The target is a DUF995 domain-containing protein from the Rhizobium/Agrobacterium group. Its binding site is a face of beta strands and neighbouring loops, where aromatic and charged side chains mingle.

Target sequence: MKIHPFIFVIATFLFGGMATADNLPQQAVKLTSQEVVAIYSGKTIEWRRSRAVFSPDGTFLLVGKNDESVASGTWSVRENELCTSYELMDLKGSSTKKGKDCWAWYREGKKYWTLWNGDEDKGGGYYDDELGKLSKGDQVTAIYQELMKSN

Starting 93-residue minibinder: NDDDDDGDEMYVFLSQASLERLVDLLDSDPIAGQRYLNSLLAARGVDQPVEPSEDVEETEEEYIIPGVRDLNDPDAPPLTAYLDYYGTVRITR

Here is the predicted structure of the unmutated complex.
């Protein structure tokens, strides 16, 4: 059981407590497509509820951390966007859904930001921690195959 | 009752990235998470009209979000949304 009651520490940038929606520096630039491919190809991403692998051949596989869902599909890069197109399977309910997602990548110096699905003003803005979720190697395919065999 | 559409359940399907963003926000900034959830639900004719609250609960299997309103029938009793682990939101009652 996990309880997430309340964790919030605010360090405001200005006295007076102003919240600003501008969390992308004006000097940030779009990554090139080659830079985005290098970020993802051959790597596993760790999200809160799932892990996914971006294989060099363009295959996208995902497994849920509770072992009850999987997804398969493709990934591609156009300009500064990584996009996935996939089919997710709920292994217990035997249902499927299709999904598509894109992340637009920006950087300033050594700091990186992503905009997920173009949702800049919908409560989240730019994420600055997405790069740290990626690790080299494939931590997904074997689990995916085992879950598909068991179901 | 086994007819497939008596209209007492509604499903909203989130993409994987929308799900991951939503759960990340619900855990780190619940006010922002509930506003993001509200934008996703409103496109489907429901919303969570009250100010963000601490009534959202997380279990091992799902988030439970009370106080959802059917925008097409505002006189109906409030609904509950159940967000499963992989982005299906079931809205019932």
């Amino acid at each position: 059981m996990k309880i997430h009651p309340f964790i919030f520490v605010i360090a405001t940038f200005l006295f007076g407590g102003m919240a600003t929606a501008d969390n992308l520096p004006q000097q940030a630039v779009k990554l090139t497509s080659q830079e985005v491919v290098a970020i993802y190809s051959g790597k596993t991403i760790e999200w809160r509820r799932s892990r996914a692998v971006f294989s060099p051949d363009g295959t996208f596989l995902l497994v849920g951390k509770n072992d009850e869902s999987v997804a398969s599909g493709t990934w591609s890069v156009r300009e500064n966007e990584l996009c996935t197109s996939y089919e997710l399977m709920d292994l217990k309910g035997s249902s499927t859904k299709k999904g598509k997602d894109c992340w637009a990548w920006y950087r300033e110096g050594k700091k990186y930001w992503t905009l997920w699905n173009g949702d800049e003003d919908k409560g989240g803005g730019y994420y600055d921690d997405e790069l740290g979720k990626l690790s080299k190697g494939d931590q997904v395919t074997a689990i995916y195959q085992e879950l598909m065999k068991s179901n | 009752n086994d007819d497939d559409d008596d209209g007492d359940e509604m499903y909203v399907f989130l993409s994987q990235a929308s799900l991951e963003r939503l759960v990340d926000l619900l855990d780190s900034d619940p006010i922002a998470g509930q506003r993001y959830l509200n934008s996703l639900l409103a496109a489907r004719g429901v919303d969570q009209p009250v100010e963000p609250s601490e009534d959202v609960e997380e279990t091992e299997e799902e988030y439970i979000i009370p106080g959802v309103r059917d925008l097409n029938d505002p006189d109906a009793p409030p609904l509950t949304a159940y967000l499963d682990y992989y982005g299906t939101v079931r809205i019932t009652r």

Nothing here is measured in a lab: structures and outcomes alike are computed. Each variant is compared with the template, the best design up to that point. Edited residues belong to the binder, and the residues they touch belong to the target.

Can D to W at position 27 be regarded as beneficial for engaging the target? D27, in the first helix, rests against R48 and forms a salt bridge with it.

Prediction: No, it is detrimental. W27 still leans on R48, without the salt bridge. Its bulk may be the trouble, since the pose shifts and binder L14 loses its backbone hydrogen bond to target K97.

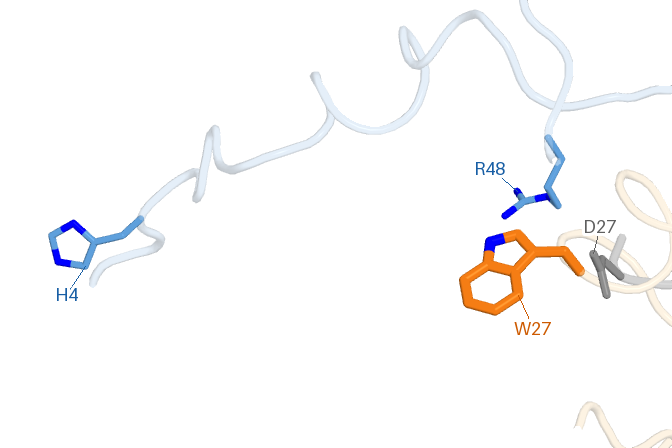
D to W at position 27 beside target R48 and H4, with the old side chain gray, the new one orange and target residues blue. These views use one predicted model apiece and draw its polar contacts as dashes; the text follows the consensus of the predictions, so the two can differ.

Assume E to A at position 60 and Y to R at position 63 are introduced. Is binding predicted to drop? Loop residue E60 grazes M1, and strand residue Y63 lies against R49.

Prediction: No, it should stay about level, and the template stands. A60 has no lasting contact, and R63 sits near the like-charged R49. A new salt bridge from binder D24 to target R48 may compensate.

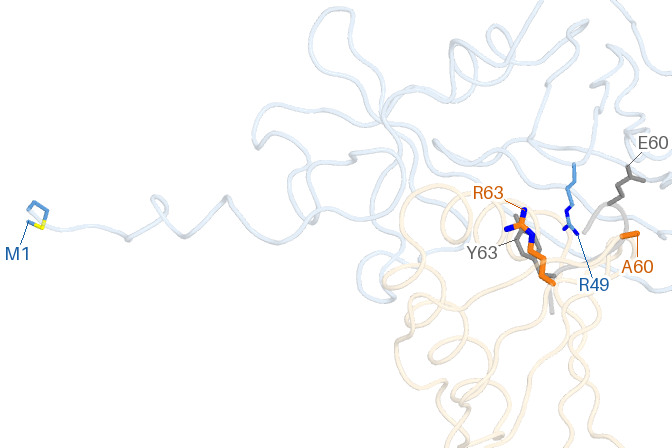
The edits at positions 60 and 63, with target M1 and R49.

Does a variant with S to Y at position 15 and R to H at position 21 hold the modelled target more tightly? S15, just before the first helix, hydrogen-bonds to D101. R21, within that helix, lies on Y127 and bonds to the G125 backbone.

Prediction: Seemingly not; its grip loosens drastically. No reliable bound structure emerges. Crowding at 15 or shorter reach at 21 could be responsible.

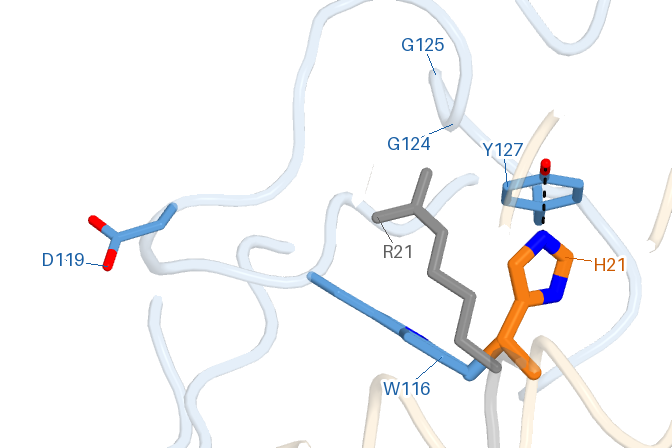
R to H at position 21, with target W116, G125 and Y127.

Can S to N at position 15 and R to M at position 21 be considered helpful? The same contacts with D101, G125 and Y127 are at stake.

Prediction: No, they are highly detrimental, and the binder's placement is again uncertain. Methionine is long but lacks arginine's hydrogen-bond donors, which may matter, although the edit at 15 could also be to blame.

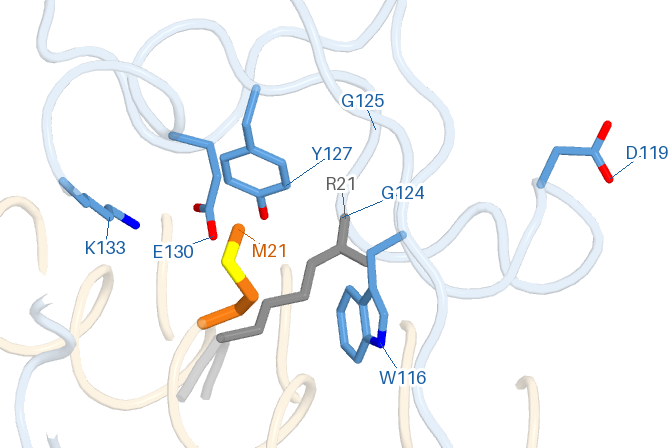
R to M at position 21, with target W116, G125 and Y127.

Suppose we make S to R at position 18 and Y to F at position 86. Is binding expected to fall? S18, in the first helix, only brushes D101. Binder Y86, in a loop, hydrogen-bonds to N66, touches E68 and S69, and bonds to K97 through its backbone.

Prediction: No, it is expected to rise, and both edits enter the template. In a shifted pose, R18 forms a salt bridge with D119 and F86 settles against S69 and D90. Arginine plausibly suits this acidic loop, but either edit could supply the gain.

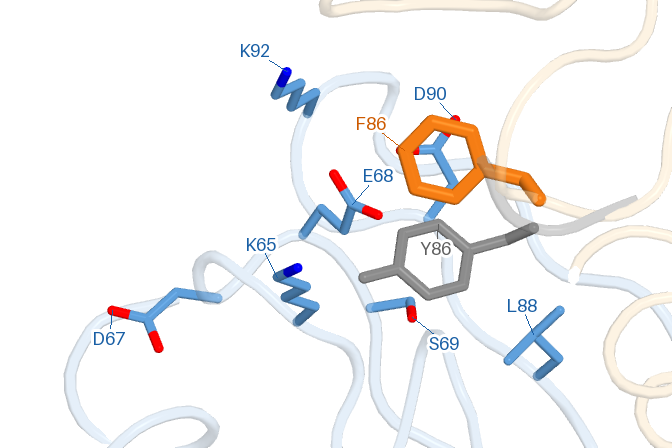
Y to F at position 86, with target E68, S69, L88 and D90.

Is the modelled hold tighter with E to R at position 20 and Y to F at position 36? E20, in the first helix, lies against W47 and R49 and hydrogen-bonds to S50 and the backbone from R48 to S50. Y36, in the second helix, hydrogen-bonds to D119.

Prediction: Seemingly not; it is far looser, with no dependable docking. Arginine probably cannot replace a carboxylate that accepts backbone hydrogen bonds, and phenylalanine has no hydroxyl to offer D119.

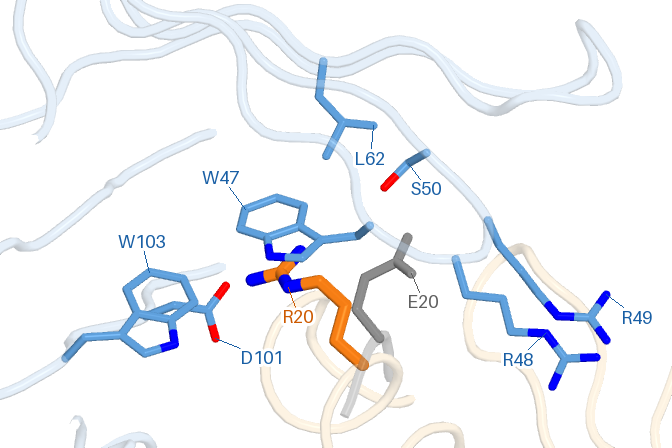
E to R at position 20, with target W47, R48, R49 and S50.

Would R to F at position 21 and D to N at position 29 benefit engagement? In this template R21 lies on Y127, pairs with D129 and sits near K133. Loop residue D29 has no stable partner.

Prediction: No, they are very harmful. F21 keeps Y127 but cannot pair with D129, and binder Y36 loses target D119 as the pose moves. N29 stays out of contact, so suspicion falls mainly on position 21.

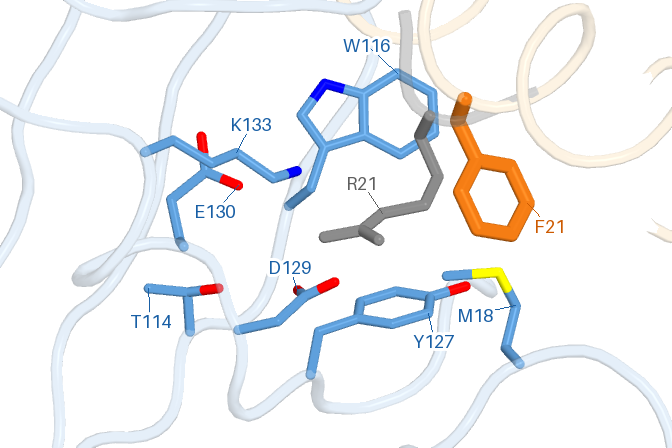
R to F at position 21, with target Y127, D129 and K133.

Assume E to G at position 54 is introduced. Is binding predicted to drop? This loop residue makes no consistent contact.

Prediction: No, it is predicted to rise, so G54 joins the template. Glycine makes no consistent contact either, and binder F86 leaves target S69. The contacts do not explain the gain.

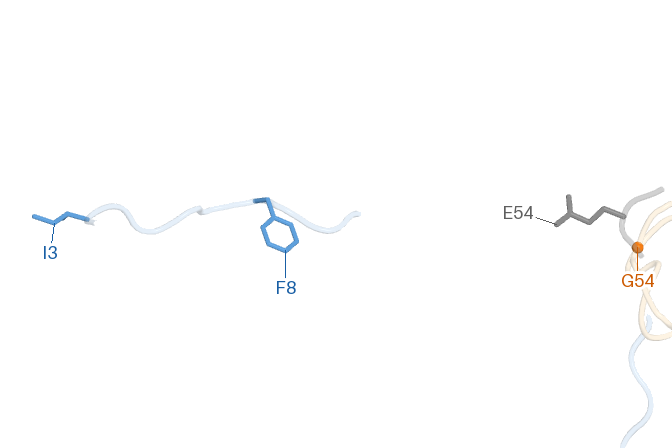
E to G at position 54, with target I3 and F8.

Do Q to V at position 16 and G to Y at position 87 tighten the computed grip? Q16, in the first helix, hydrogen-bonds to S50, nestles against L62 and target Y86, and makes a backbone bond to the latter. Strand residue G87 skims K97.

Prediction: Seemingly not; the grip loosens. V16 adds contacts with W47, L88 and D101, and Y87 meets L88. However, the pose shifts, and binder L14 and R21 lose their bonds to target K97 and D129, which may outweigh the extra packing.

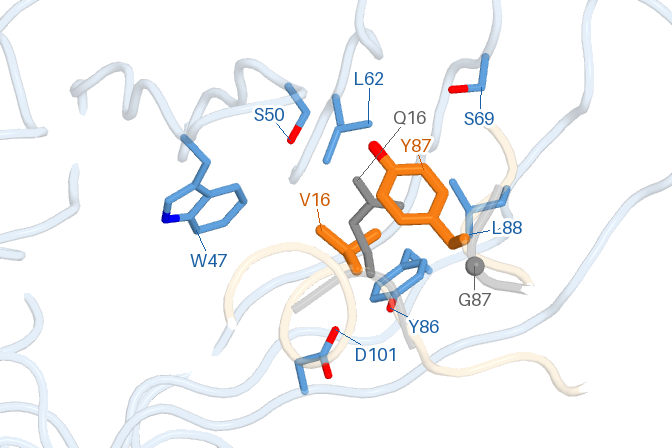
The edits at positions 16 and 87, with target W47, L62, Y86 and L88.

Can Q to M at position 16 and P to K at position 49 be regarded as beneficial? Q16 touches S50, L62 and target Y86, while strand residue P49 has no regular partner.

Prediction: Yes, they are beneficial, and both are carried forward. M16 gives up the S50 bond but adds L88, and binder E58 gains a salt bridge to target R49. K49 stays out of contact. Flexible methionine may suit this hydrophobic patch, though its effect is not isolated.

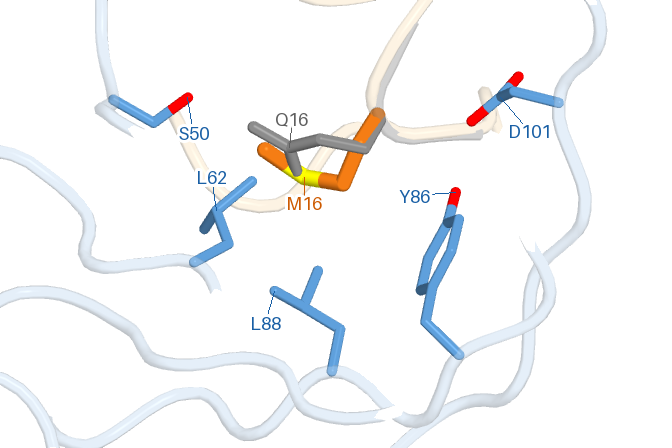
Q to M at position 16, with target L62, Y86 and L88.

Suppose E to D at position 20 is made. Is binding expected to weaken? E20 rests on W47 and R49 and bonds into the loop from R48 to S50.

Prediction: Yes, it is expected to weaken, so E20 stays. D20 keeps W47 and the R48 backbone but loses R49 and S50, instead pairing with K133 near the like-charged E130. The charge is unchanged, so glutamate's extra length appears to matter.

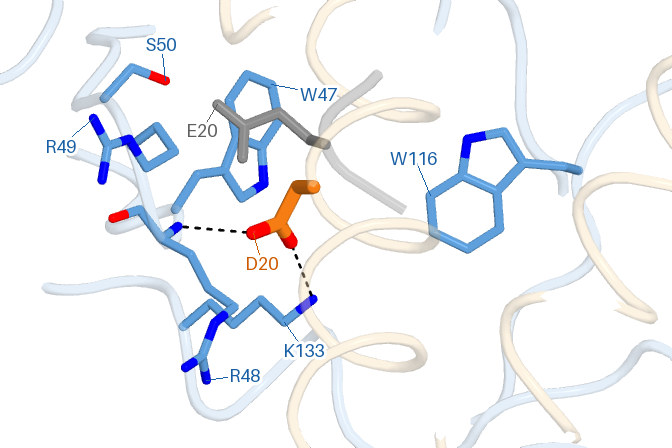
E to D at position 20, with target R48, R49, S50 and K133.

Does a variant with M to Q at position 16 and R to T at position 18 cling more tightly in the model? M16 contacts L62, L88 and target Y86. R18 pairs with D119, lies along N117 and bonds to its backbone.

Prediction: Seemingly not; its hold slackens. Q16 regains S50 but loses L88, and T18 only grazes D101, W116 and D121. Binder Y36 also releases target D119. Poorer packing and the missing salt bridge could both contribute.

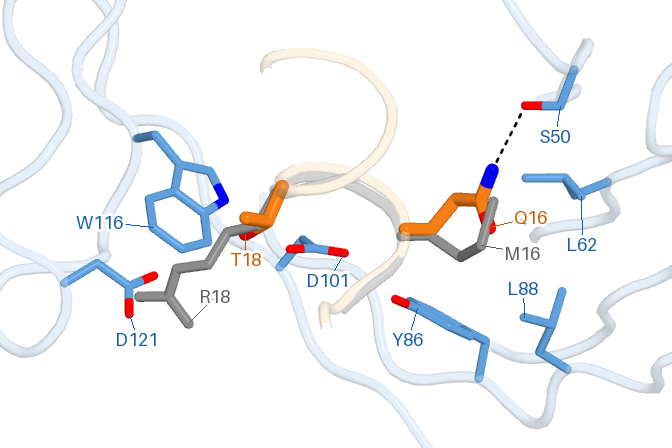
The edits at positions 16 and 18, with target S50, L88, W116 and D121.

Can Y to A at position 85 and F to N at position 86 be counted as helpful? In their loop, Y85 lies against R49 and E68, while F86 now covers L88, M89, D90, T96 and K97, also bonding to K97 through its backbone.

Prediction: No, they are strongly detrimental. A85 hardly reaches R49, and N86 retains only L88 and the backbone bond. Removing both rings probably strips away too much packing.

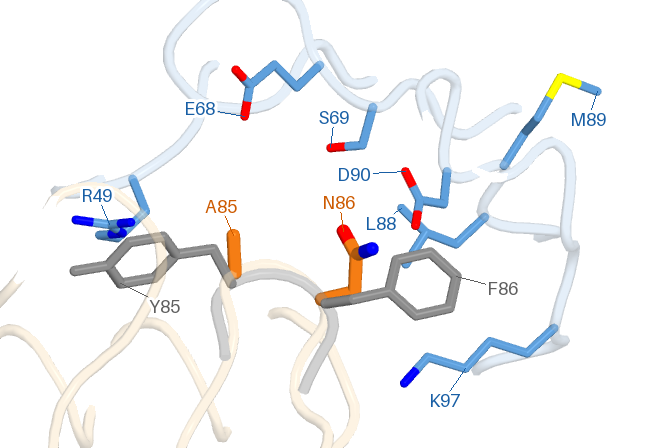
The edits at positions 85 and 86, with target R49, E68, L88 and K97.

Assume D to G at position 27 is introduced. Is binding predicted to drop? D27 still touches R48 and pairs with its charge.

Prediction: No, it stays roughly level, and the template is unchanged. G27 scarcely meets R48. The salt bridge thus seems dispensable, suggesting that tryptophan's earlier cost came from its bulk.

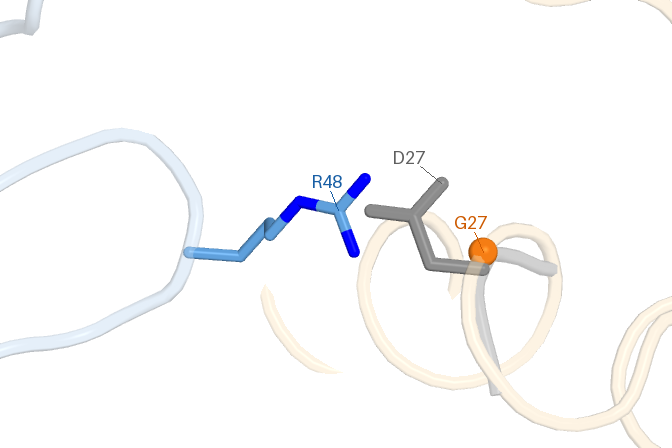
D to G at position 27, with target R48.

Does F to E at position 86 give a firmer modelled grip? F86 spreads over L88, M89, D90, T96 and K97.

Prediction: Seemingly not; the grip is much weaker. E86 touches S69 and L88 and keeps the K97 backbone bond, but brings negative charge close to D90. Lost packing and repulsion are the likely causes.

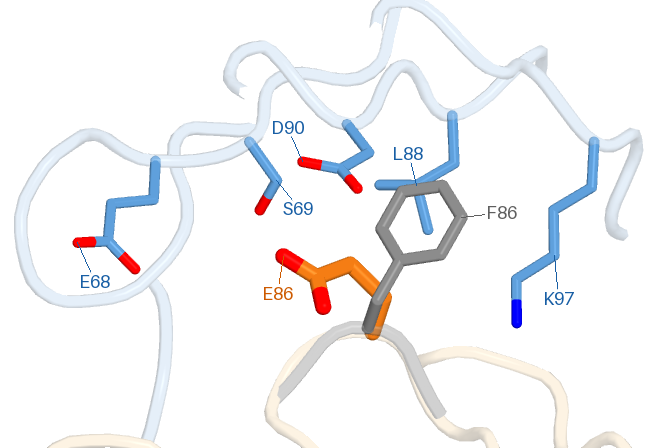
F to E at position 86, with the old binder laid onto the new pose and target S69, L88, D90 and K97.

Can R to G at position 21 and E to R at position 60 be regarded as beneficial? R21 lies across W116 and Y127 and pairs with D129, while E60 has no lasting contact.

Prediction: No, they are severely detrimental. G21 makes only a backbone bond to Y127, and R60 brushes N66. Binder R18 and Y36 both lose target D119. Deleting the side chain at 21 probably unsettles this flank.

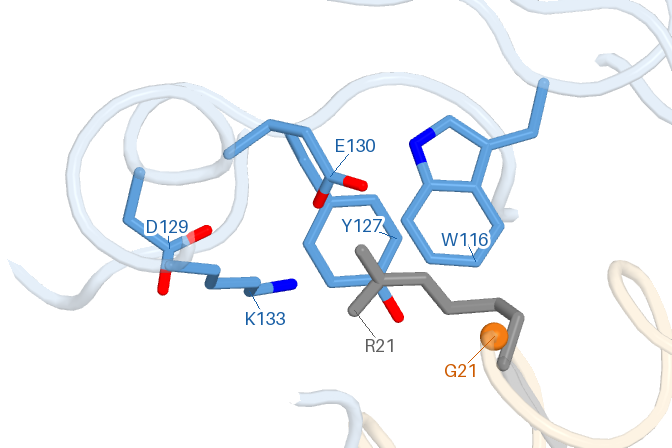
R to G at position 21, with target W116, Y127 and D129.

Suppose A to F at position 17 and R to I at position 21 are introduced. Is binding expected to fall? A17, in the first helix, tucks against D101, W103 and W116, with a backbone bond to D101. R21 contacts W116, Y127 and D129.

Prediction: Yes, it is expected to fall steeply. F17 additionally reaches W47, F60, T84 and target Y86, but the pose shifts and the backbone bond disappears. I21 keeps the aromatic contacts without the salt bridge. Crowding, lost charge or both may be responsible.

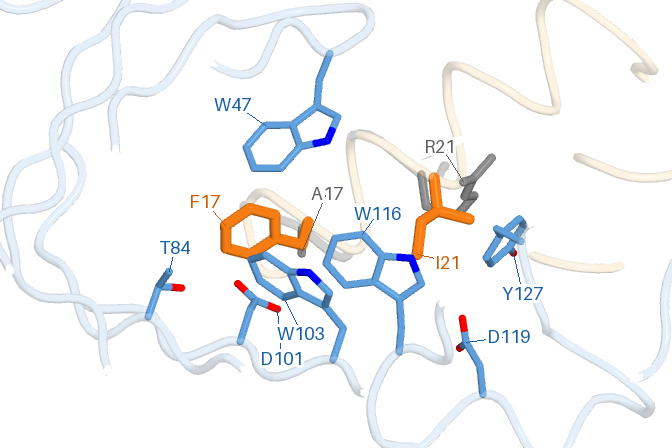
The edits at positions 17 and 21, with target D101, W103, W116 and Y127.

Do R to E at position 18 and E to K at position 58 strengthen the computed hold? R18 engages N117 and D119, and loop residue E58 forms salt bridges with R48 and R49.

Prediction: Seemingly not; the hold loosens. E18 just skims D101 and N117, and K58 finds no stable partner. Each reversal removes a favorable charge pairing, so either could explain the loss.

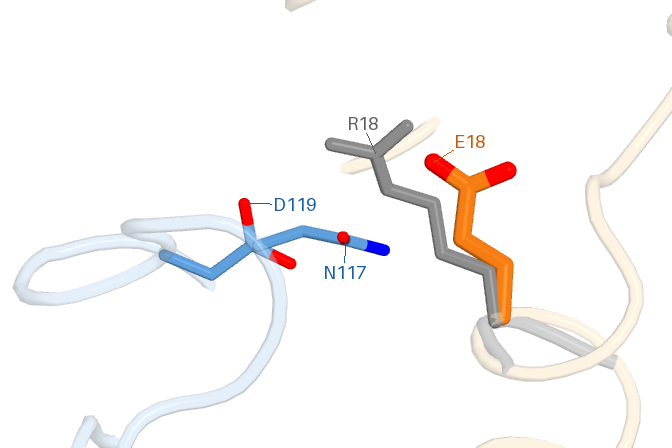
R to E at position 18, with target N117 and D119.

The best design carries Q to M at position 16, S to R at 18, P to K at 49, E to G at 54 and Y to F at 86. It is predicted to bind far better than the start, with a confidently modelled interface.

Final sequence: NDDDDDGDEMYVFLSMARLERLVDLLDSDPIAGQRYLNSLLAARGVDQKVEPSGDVEETEEEYIIPGVRDLNDPDAPPLTAYLDYFGTVRITR

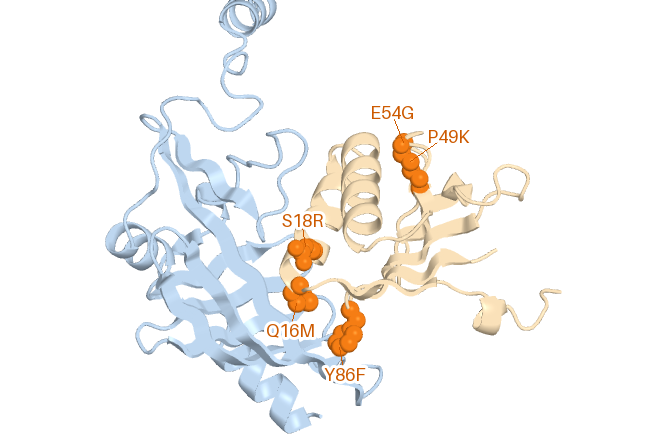
The final complex, with the target pale blue, the binder pale orange and side chains that differ from the start as orange spheres.

What does this target want from a binder? The predictions favor an interface carried by the first helix and the loop at 85 and 86. The clearest evidence, from single edits, supports glutamate at 20, long enough to bond into the target's loop from R48 to S50, and an uncharged ring at 86 over target L88, D90 and K97. Glycine at 54 also helps, for unclear reasons.

Paired edits suggest small residues at 15 and 17 near target D101, methionine at 16 against target L62, Y86 and L88, and arginines at 18 and 21 facing target D119 and D129. They also support keeping tyrosines at 36 and 85 and glutamate at 58.

The predictions disfavor bulk at 27, a shorter acid at 20, negative charge at 86 and probably charge reversals at 18, 20 and 58. Every variant that replaces R21 fares far worse, although each carries another edit. Extra hydrophobic contact appears to be a poor trade when it displaces the binder's hydrogen bonds and salt bridges.